The target is an MbcA/ParS/Xre antitoxin family protein from an unclassified Halomonas.

Target sequence: MLSSTAPITEVDEKPAAVVLGDAVASAASDLGLSQEEVKAIIGRHRTSTSRTGIAPGSKAGELSLLLVRTHRALGSIVGWDVELMRHWIDTPNTGLGGDRPRHLLRAVEGMTRVVHYLEDTQARP

Starting nanobody, numbered sequentially along the chain: QVQLQESGGGLVQAGGSLRLSCAASGTTSSILAMGWYRQAPGKEREFVATISSDGRTGYADSVKGRFTISRDNAKNTVYLQMNSLKPEDTAVYYCAVIYLTGGLTVYWGQGTQVTVSS

In silico complex, binder last:
């Protein structure tokens, strides 16, 4: 049997699953989320970036995208100041029914409320 | 509750410098951070620089080393020193004041135009 010997061009792009896993790890670090909290939020270990990442089309991938959106929206508002991010995550928020955003992130409904709250704040002129 | 007045924008040649100022008035006792954002035509508003009430600073990668944010706490005024300006820095620059009490509230200024000609 003959195999093709066509030249192989090296590609620097990471697979989408690894990119998403890396983004979740970065978000968790900046927001001060423990491994247990990340596991609860996306249903998986945050260390999945070390091997296979998080498939974007999976349930964990969809939840991961919401967490990454949360991180990017909050960061853009507070100038990527990690102490301000962590303070906000842990502070009861009257605009979110008096809950801490950290607590709301545990369920998809809560994450969606947090993301929309932040994106609405970010969009105002 | 808070009124913001930006100043210091204008037209400048590439390589030049400008200093933006933003004075906050009204109910200012709860301000946790002040910052600068910018928006070029057809683009989303982007973060430029922030300074917290205790002096921590943050910068966008695109401006590090060229821009310096500083603050006069007694006057509730933030400054943005912009050096080595490039045409890509052309934008409306918005001052922002960030409160974290009871939520996340941002007050925006009306903006000041910065135009960098080549």
């Amino acid at each position: 049997m003959l195999s093709s010997t066509a030249p192989i061009t090296e590609v620097d792009e990471k697979p989408a699953a690894v990119v998403l896993g890396d983004a979740v790890a970065s978000a968790a670090s900046d927001l001060g989320l423990s491994q247990e909290e990340v596991k609860a939020i996306i249903g998986r270990h945050r260390t999945s970036t070390s091997r296979t990442g998080i498939a974007p089309g999976s349930k964990a991938g969809e939840l991961s995208l919401l967490l990454v959106r949360t991180h990017r929206a909050l960061g853009s508002i507070v100038g990527w100041d990690v102490e301000l991010m962590r303070h906000w995550i842990d502070t009861p928020n009257t605009g979110l029914g008096g809950d801490r955003p950290r607590h709301l992130l545990r369920a998809v409904e809560g994450m969606t409320r947090v993301v929309h709250y932040l994106e609405d704040t970010q969009a105002r002129p | 509750q808070v009124q913001l007045q930006e100043s210091g924008g204008g037209l400048v040649q590439a390589g030049g410098s400008l200093r933006l100022s933003c004075a906050a008035s009204g109910t200012t006792s709860s301000i946790l951070a002040m910052g600068w954002y910018r928006q070029a035509p057809g683009k989303e508003r982007e973060f430029v620089a922030t300074i917290s009430s205790d002096g921590r600073t943050g910068y966008a990668d695109s401006v590090k080393g060229r821009f310096t944010i500083s603050r006069d706490n007694a006057k509730n005024t933030v400054y943005l020193q912009m050096n080595s300006l490039k045409p890509e820095d052309t934008a409306v620059y918005y001052c922002a004041v960030i409160y974290l009490t009871g939520g996340l509230t941002v007050y925006w200024g009306q903006g000041t135009q910065v135009t960098v000609s080549s």

All structures and changes in binding here come from computation, not experiment.

The first step is Thr50→His in the nanobody's CDR2, where the threonine rests against the target's Gly79. Predicted affinity falls sharply. The variant has no reliable modelled pose, perhaps because a ring cannot fit so close to the target's backbone. The starting design remains the current lead.

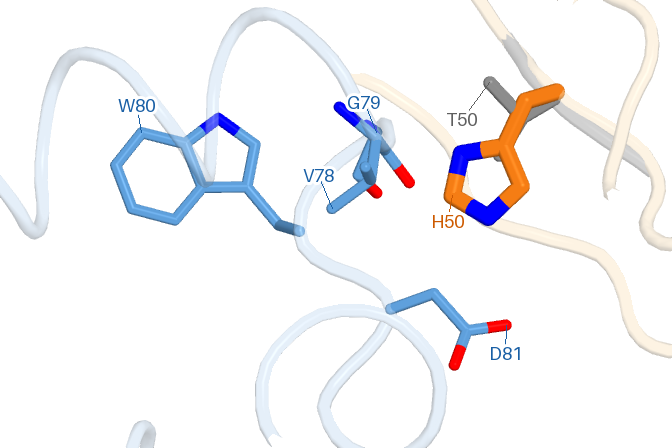
Thr50→His overlaid on the earlier pose near target Gly79 and Trp80, with the old side chain gray, the new one orange and target residues blue. Throughout, dashed lines are the polar contacts of just the one model drawn; a bond that most other predictions lack is treated as absent in the text.

Next comes Gly58→Asp, also in CDR2, replacing a glycine that only grazes the target's Gly79. Predicted affinity falls, so the glycine stays. The binding arrangement is uncertain, but the new negative charge may be repelled by the target's nearby Asp81.

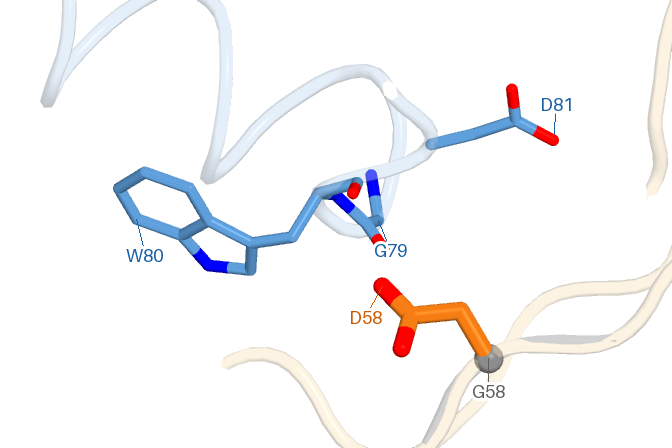
Gly58→Asp overlaid on the earlier pose, beside target Gly79, Trp80 and Asp81.

Gly58→Asn swaps the same glycine for a neutral amide. Predicted affinity rises, and this becomes the current lead. The asparagine brushes the target's Gly79, Trp80 and Asp81. It offers aspartate's shape without the charge, which may suit this spot, though such light contacts do not fully explain the gain.

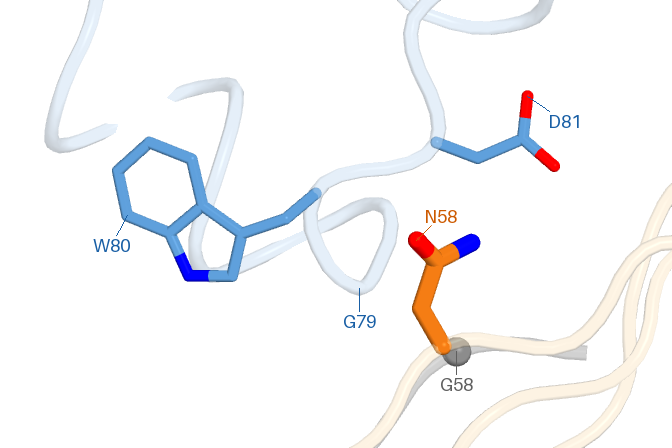
Gly58→Asn beside target Gly79, Trp80 and Asp81.

Asn58→Ser shortens the side chain that now skims the target's Gly79, Trp80 and Asp81. The result is a steep fall in predicted affinity, and asparagine is kept. No dependable pose emerges, leaving it unclear why serine fares so poorly.

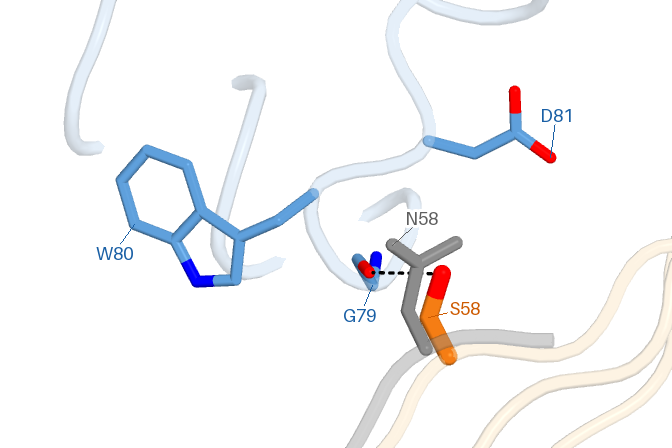
Asn58→Ser with target Gly79, Trp80 and Asp81.

Asn58→Trp puts the largest side chain against that same stretch of target loop. Again predicted affinity falls a long way, and the current lead stands. The variant cannot be placed with confidence, and the indole may simply be the wrong shape.

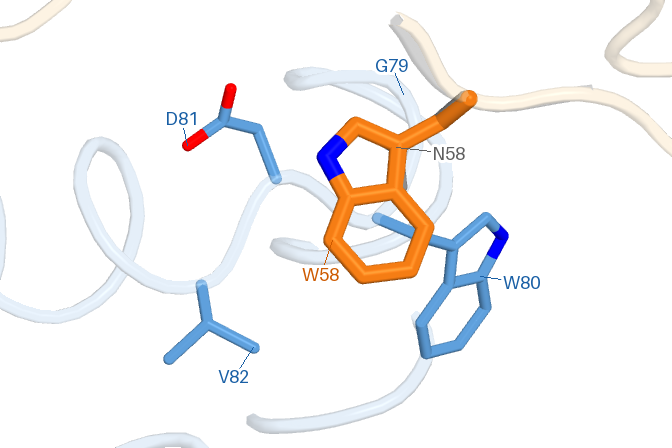
Asn58→Trp overlaid on the earlier pose, near target residues Gly79 to Val82.

With Asn58→Tyr, the lightly touching amide gives way to a ring bearing a hydroxyl. Predicted affinity falls heavily, so the mutation is dropped. The pose is again uncertain, but adding a hydrogen-bonding tip to a ring does not seem enough to replace asparagine.

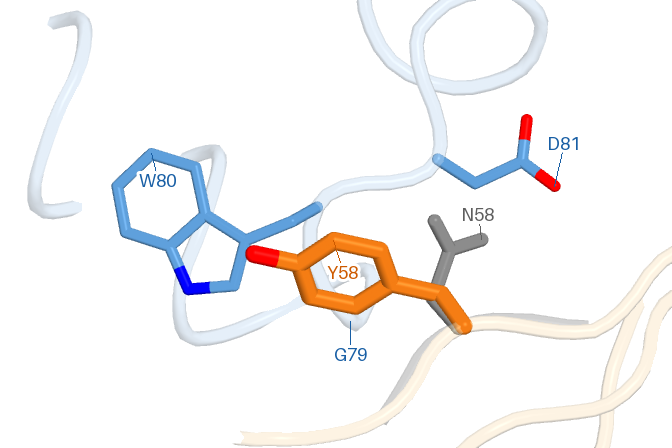
Asn58→Tyr overlaid on the earlier pose, near target Gly79, Trp80 and Asp81.

Arg56→Gly removes a CDR2 side chain that forms a salt bridge with the target's Asp81 and lies against Glu83. A large fall in predicted affinity follows, and the arginine stays. There is no trustworthy pose to inspect, but this acidic patch has probably lost an important partner, and glycine may also loosen the loop.

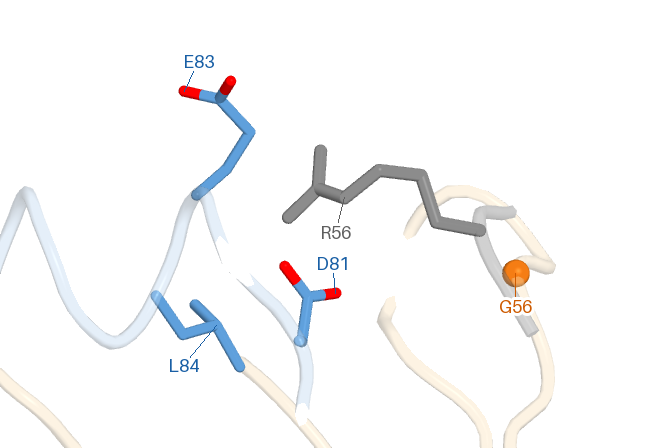
Arg56→Gly near target Asp81, Glu83 and Leu84.

In CDR3, Gly103→Asn adds a side chain where the glycine makes only faint contact with the target's Trp88, Asn93 and Tyr117. Predicted affinity rises, giving a new current lead. The asparagine hydrogen-bonds to the target's Tyr117 and the backbone of Gly95. These bonds appear to outweigh some lost packing, between the nanobody's Ile98 and target Val78 and between its Leu100 and target His87.

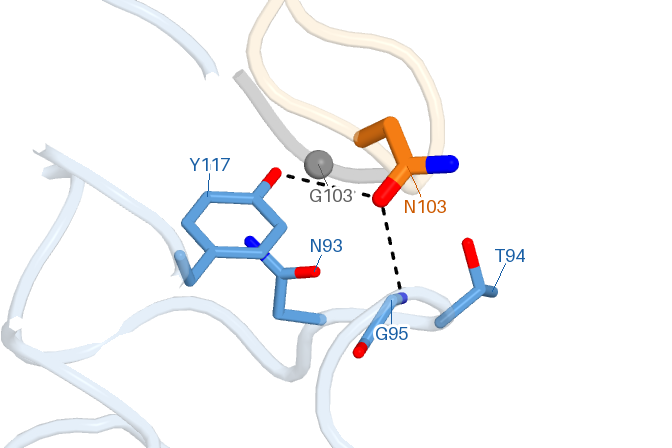
Gly103→Asn among target Asn93, Thr94, Gly95 and Tyr117.

Ile98→Ala trims a CDR3 residue that now just reaches the target's Ile77 and Val78. Predicted affinity falls steeply, and isoleucine is retained. No clear pose is found. The slim contacts hardly account for the loss, so the isoleucine may also support the shape of CDR3.

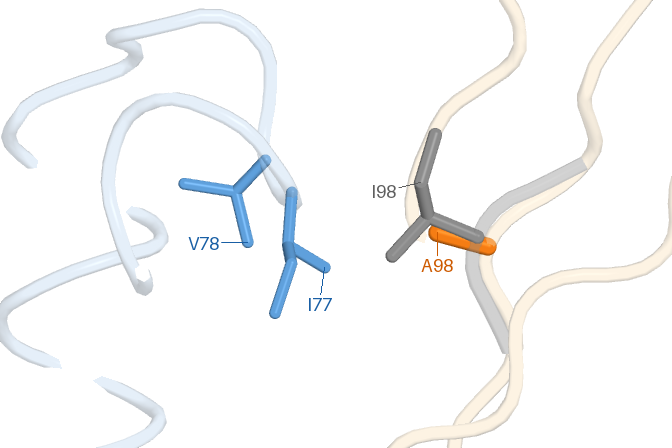
Ile98→Ala overlaid on the earlier pose, beside target Ile77 and Val78.

Asn58→Gln lengthens by one carbon the amide that brushes the target's Gly79, Trp80 and Asp81. The fall in predicted affinity is large, and the current lead is unchanged. Glutamine presses against the target's Asp81, and the nanobody's Leu100 regains contact with target His87. However, the nanobody's Thr50 loses both its packing on target Gly79 and the hydrogen bond it makes to that backbone in the current lead. The extra reach seems to unseat a useful neighbor.

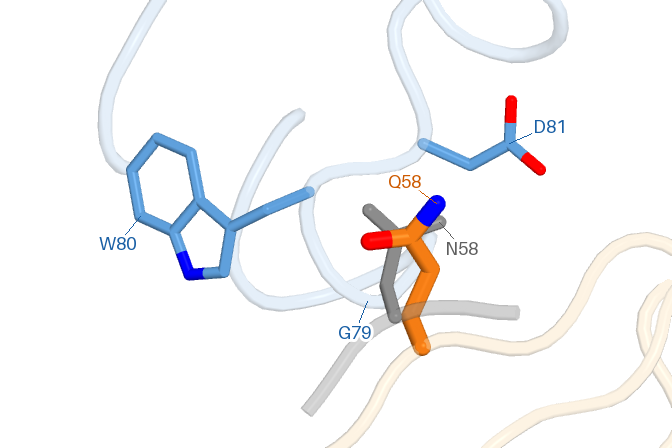
Asn58→Gln beside target Gly79, Trp80 and Asp81.

Arg56→Phe puts an aromatic ring in place of the arginine that pairs with the target's Asp81 and leans on Glu83. Predicted affinity falls far below that of the current lead, which is kept. The pose is unresolved, but together with the glycine result, this suggests that bulk cannot substitute for charge beside these carboxylates.

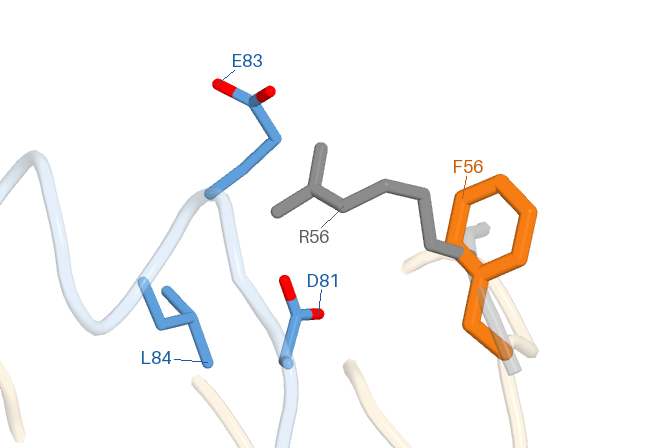
Arg56→Phe near target Asp81, Glu83 and Leu84.

Leu104→Gly removes a CDR3 side chain nestled against the target's Ile77, Trp88 and Tyr117, at a position whose backbone also hydrogen-bonds to Tyr117. Predicted affinity falls sharply, and leucine stays. Glycine merely skims the target's Trp88, Asn93 and Tyr117. The nanobody's Asn103 turns its side chain from target Tyr117 to Thr94 and bonds to Tyr117 through its backbone instead, while its Ile98 settles against target Val78. None of this seems to compensate for uncovering a hydrophobic patch.

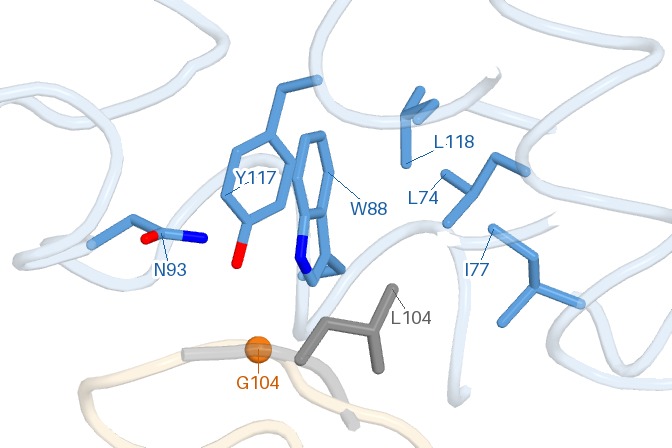
Leu104→Gly with target Ile77, Trp88, Tyr117 and their neighbors.

Asn58→Phe brings a purely hydrophobic ring to the site where asparagine grazes the target's Gly79, Trp80 and Asp81. Predicted affinity suffers a large fall, so asparagine remains. The ring packs against all of those residues, and the nanobody's Leu100 meets target His87. As with glutamine, though, its Thr50 loses the hydrogen bond to target Gly79. More contact at one position can apparently cost a more valuable interaction next door.

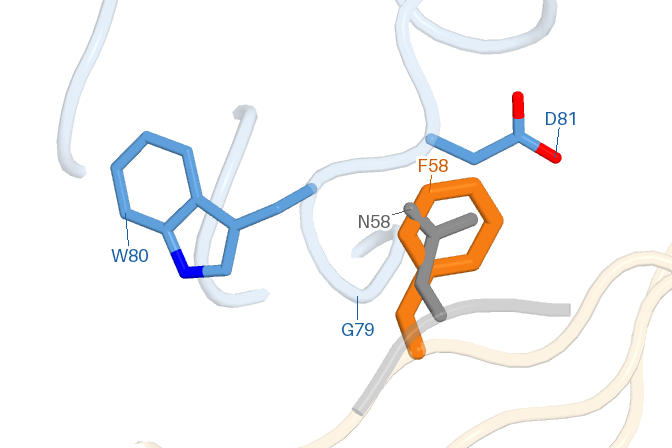
Asn58→Phe beside target Gly79, Trp80 and Asp81.

Leu100→Trp enlarges a CDR3 residue that lies against the target's Trp88 and Thr91. Predicted affinity rises, and the variant takes over as the current lead. Tryptophan keeps those contacts and extends to the target's Asn93. Its broad ring probably covers more of this surface, and it does so without displacing other interactions.

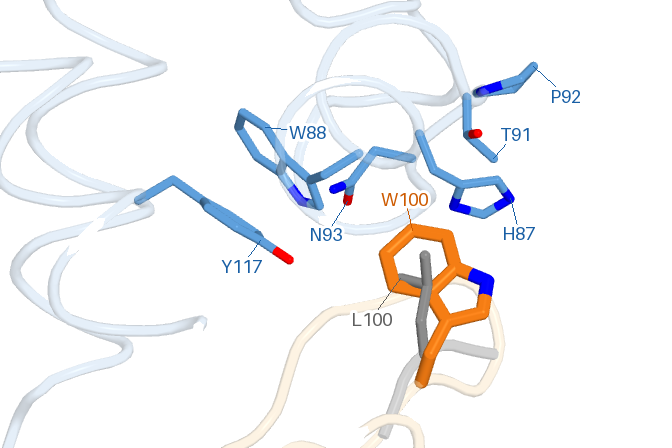
Leu100→Trp near target Trp88, Thr91 and Asn93.

Arg56→Asn substitutes a short, neutral amide for the arginine that spans the target's Asp81 and Glu83. Predicted affinity falls, and the mutation is set aside. Asparagine only just reaches those residues, and the salt bridge to Asp81 is gone. A polar group seems better tolerated than glycine or phenylalanine, but it lacks arginine's length and charge.

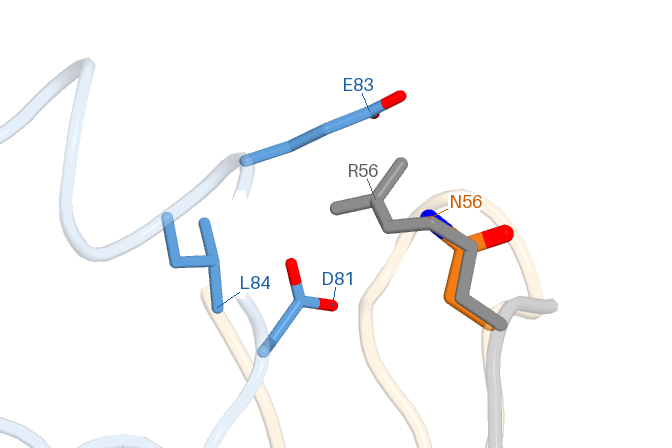
Arg56→Asn near target Asp81, Glu83 and Leu84.

Ser52→Lys adds a positive charge to CDR2, where the serine makes glancing contact with the target's Asp81. Predicted affinity falls substantially, leaving the current lead in place. Lysine forms salt bridges with the target's Asp81 and Glu83 and lies along Leu84, while the nanobody's Tyr37 and Asn58 gain hydrogen bonds to the target's backbone. Yet the nanobody's Arg56 loses its salt bridge, and its Thr50 loses hold of target Gly79. The lysine appears to compete with the arginine and shift CDR2 out of position.

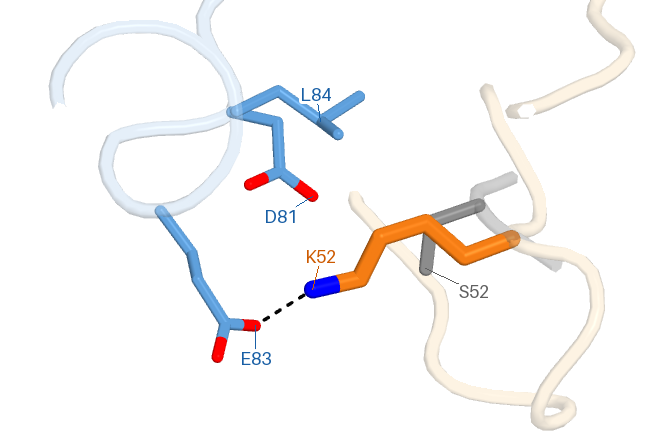
Ser52→Lys with target Asp81, Glu83 and Leu84.

Ala33→Leu enlarges a CDR1 residue that sits just within reach of the target's Leu84. Predicted affinity falls by a wide margin, and alanine is kept. Leucine fits against the target's Val78 and Leu84, and the nanobody's Asn58 and Trp100 gain contacts with target Gly79 and His87, respectively. Meanwhile its Thr50 loses the hydrogen bond to target Gly79, its Arg56 slips off Glu83, and its Trp100 leaves Asn93. The added bulk likely nudges the surrounding loops into a poorer fit.

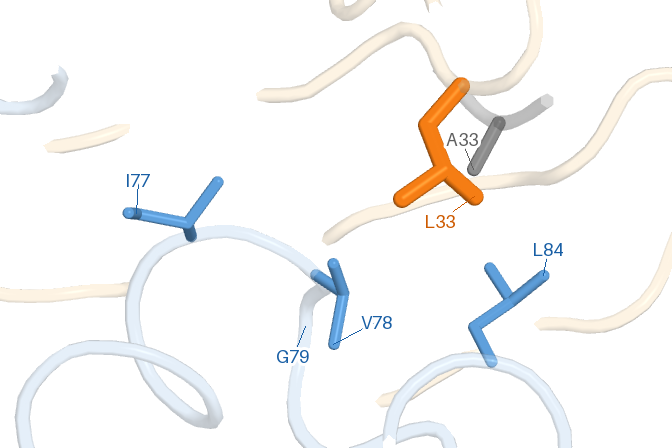
Ala33→Leu near target Val78, Gly79 and Leu84.

The best design overall carries Gly58→Asn + Leu100→Trp + Gly103→Asn. Its predicted affinity is far above that of the starting nanobody, and its interface is modelled with confidence.

Final sequence: QVQLQESGGGLVQAGGSLRLSCAASGTTSSILAMGWYRQAPGKEREFVATISSDGRTNYADSVKGRFTISRDNAKNTVYLQMNSLKPEDTAVYYCAVIYWTGNLTVYWGQGTQVTVSS

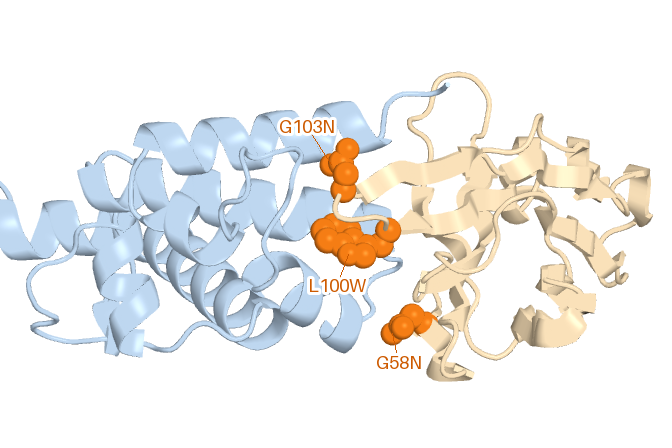
The final complex, with the target pale blue, the nanobody pale orange and side chains that differ from the start as orange spheres.

For this target, the predictions favor a CDR3 that combines hydrophobic cover with well-placed hydrogen bonds. The nanobody needs leucine-like bulk at 104 for the target's Ile77, Trp88 and Tyr117, a broad aromatic at 100 for Trp88, Thr91 and Asn93, and isoleucine at 98 beside Val78. Asparagine at 103 engages the target's Tyr117, while the backbone of the nanobody's Gly102 bonds to target Thr94.

In CDR2, the predictions favor a precise fit: threonine at 50 for the backbone of the target's Gly79, arginine at 56 for Asp81 and Glu83, and asparagine at 58, where every shorter, longer, aromatic or acidic alternative tried does worse. The nanobody's Leu32, Tyr37, Phe47 and Trp108 also contact the target, though their importance is untested.

The changes to avoid are shrinking nanobody positions 98 or 104, removing the charge at 56, adding a rival charge at 52, and crowding 33 or 50. New contacts are no guarantee of progress, since every modelled variant that gives up the hydrogen bond from the nanobody's Thr50 to the target's Gly79 has much lower predicted affinity.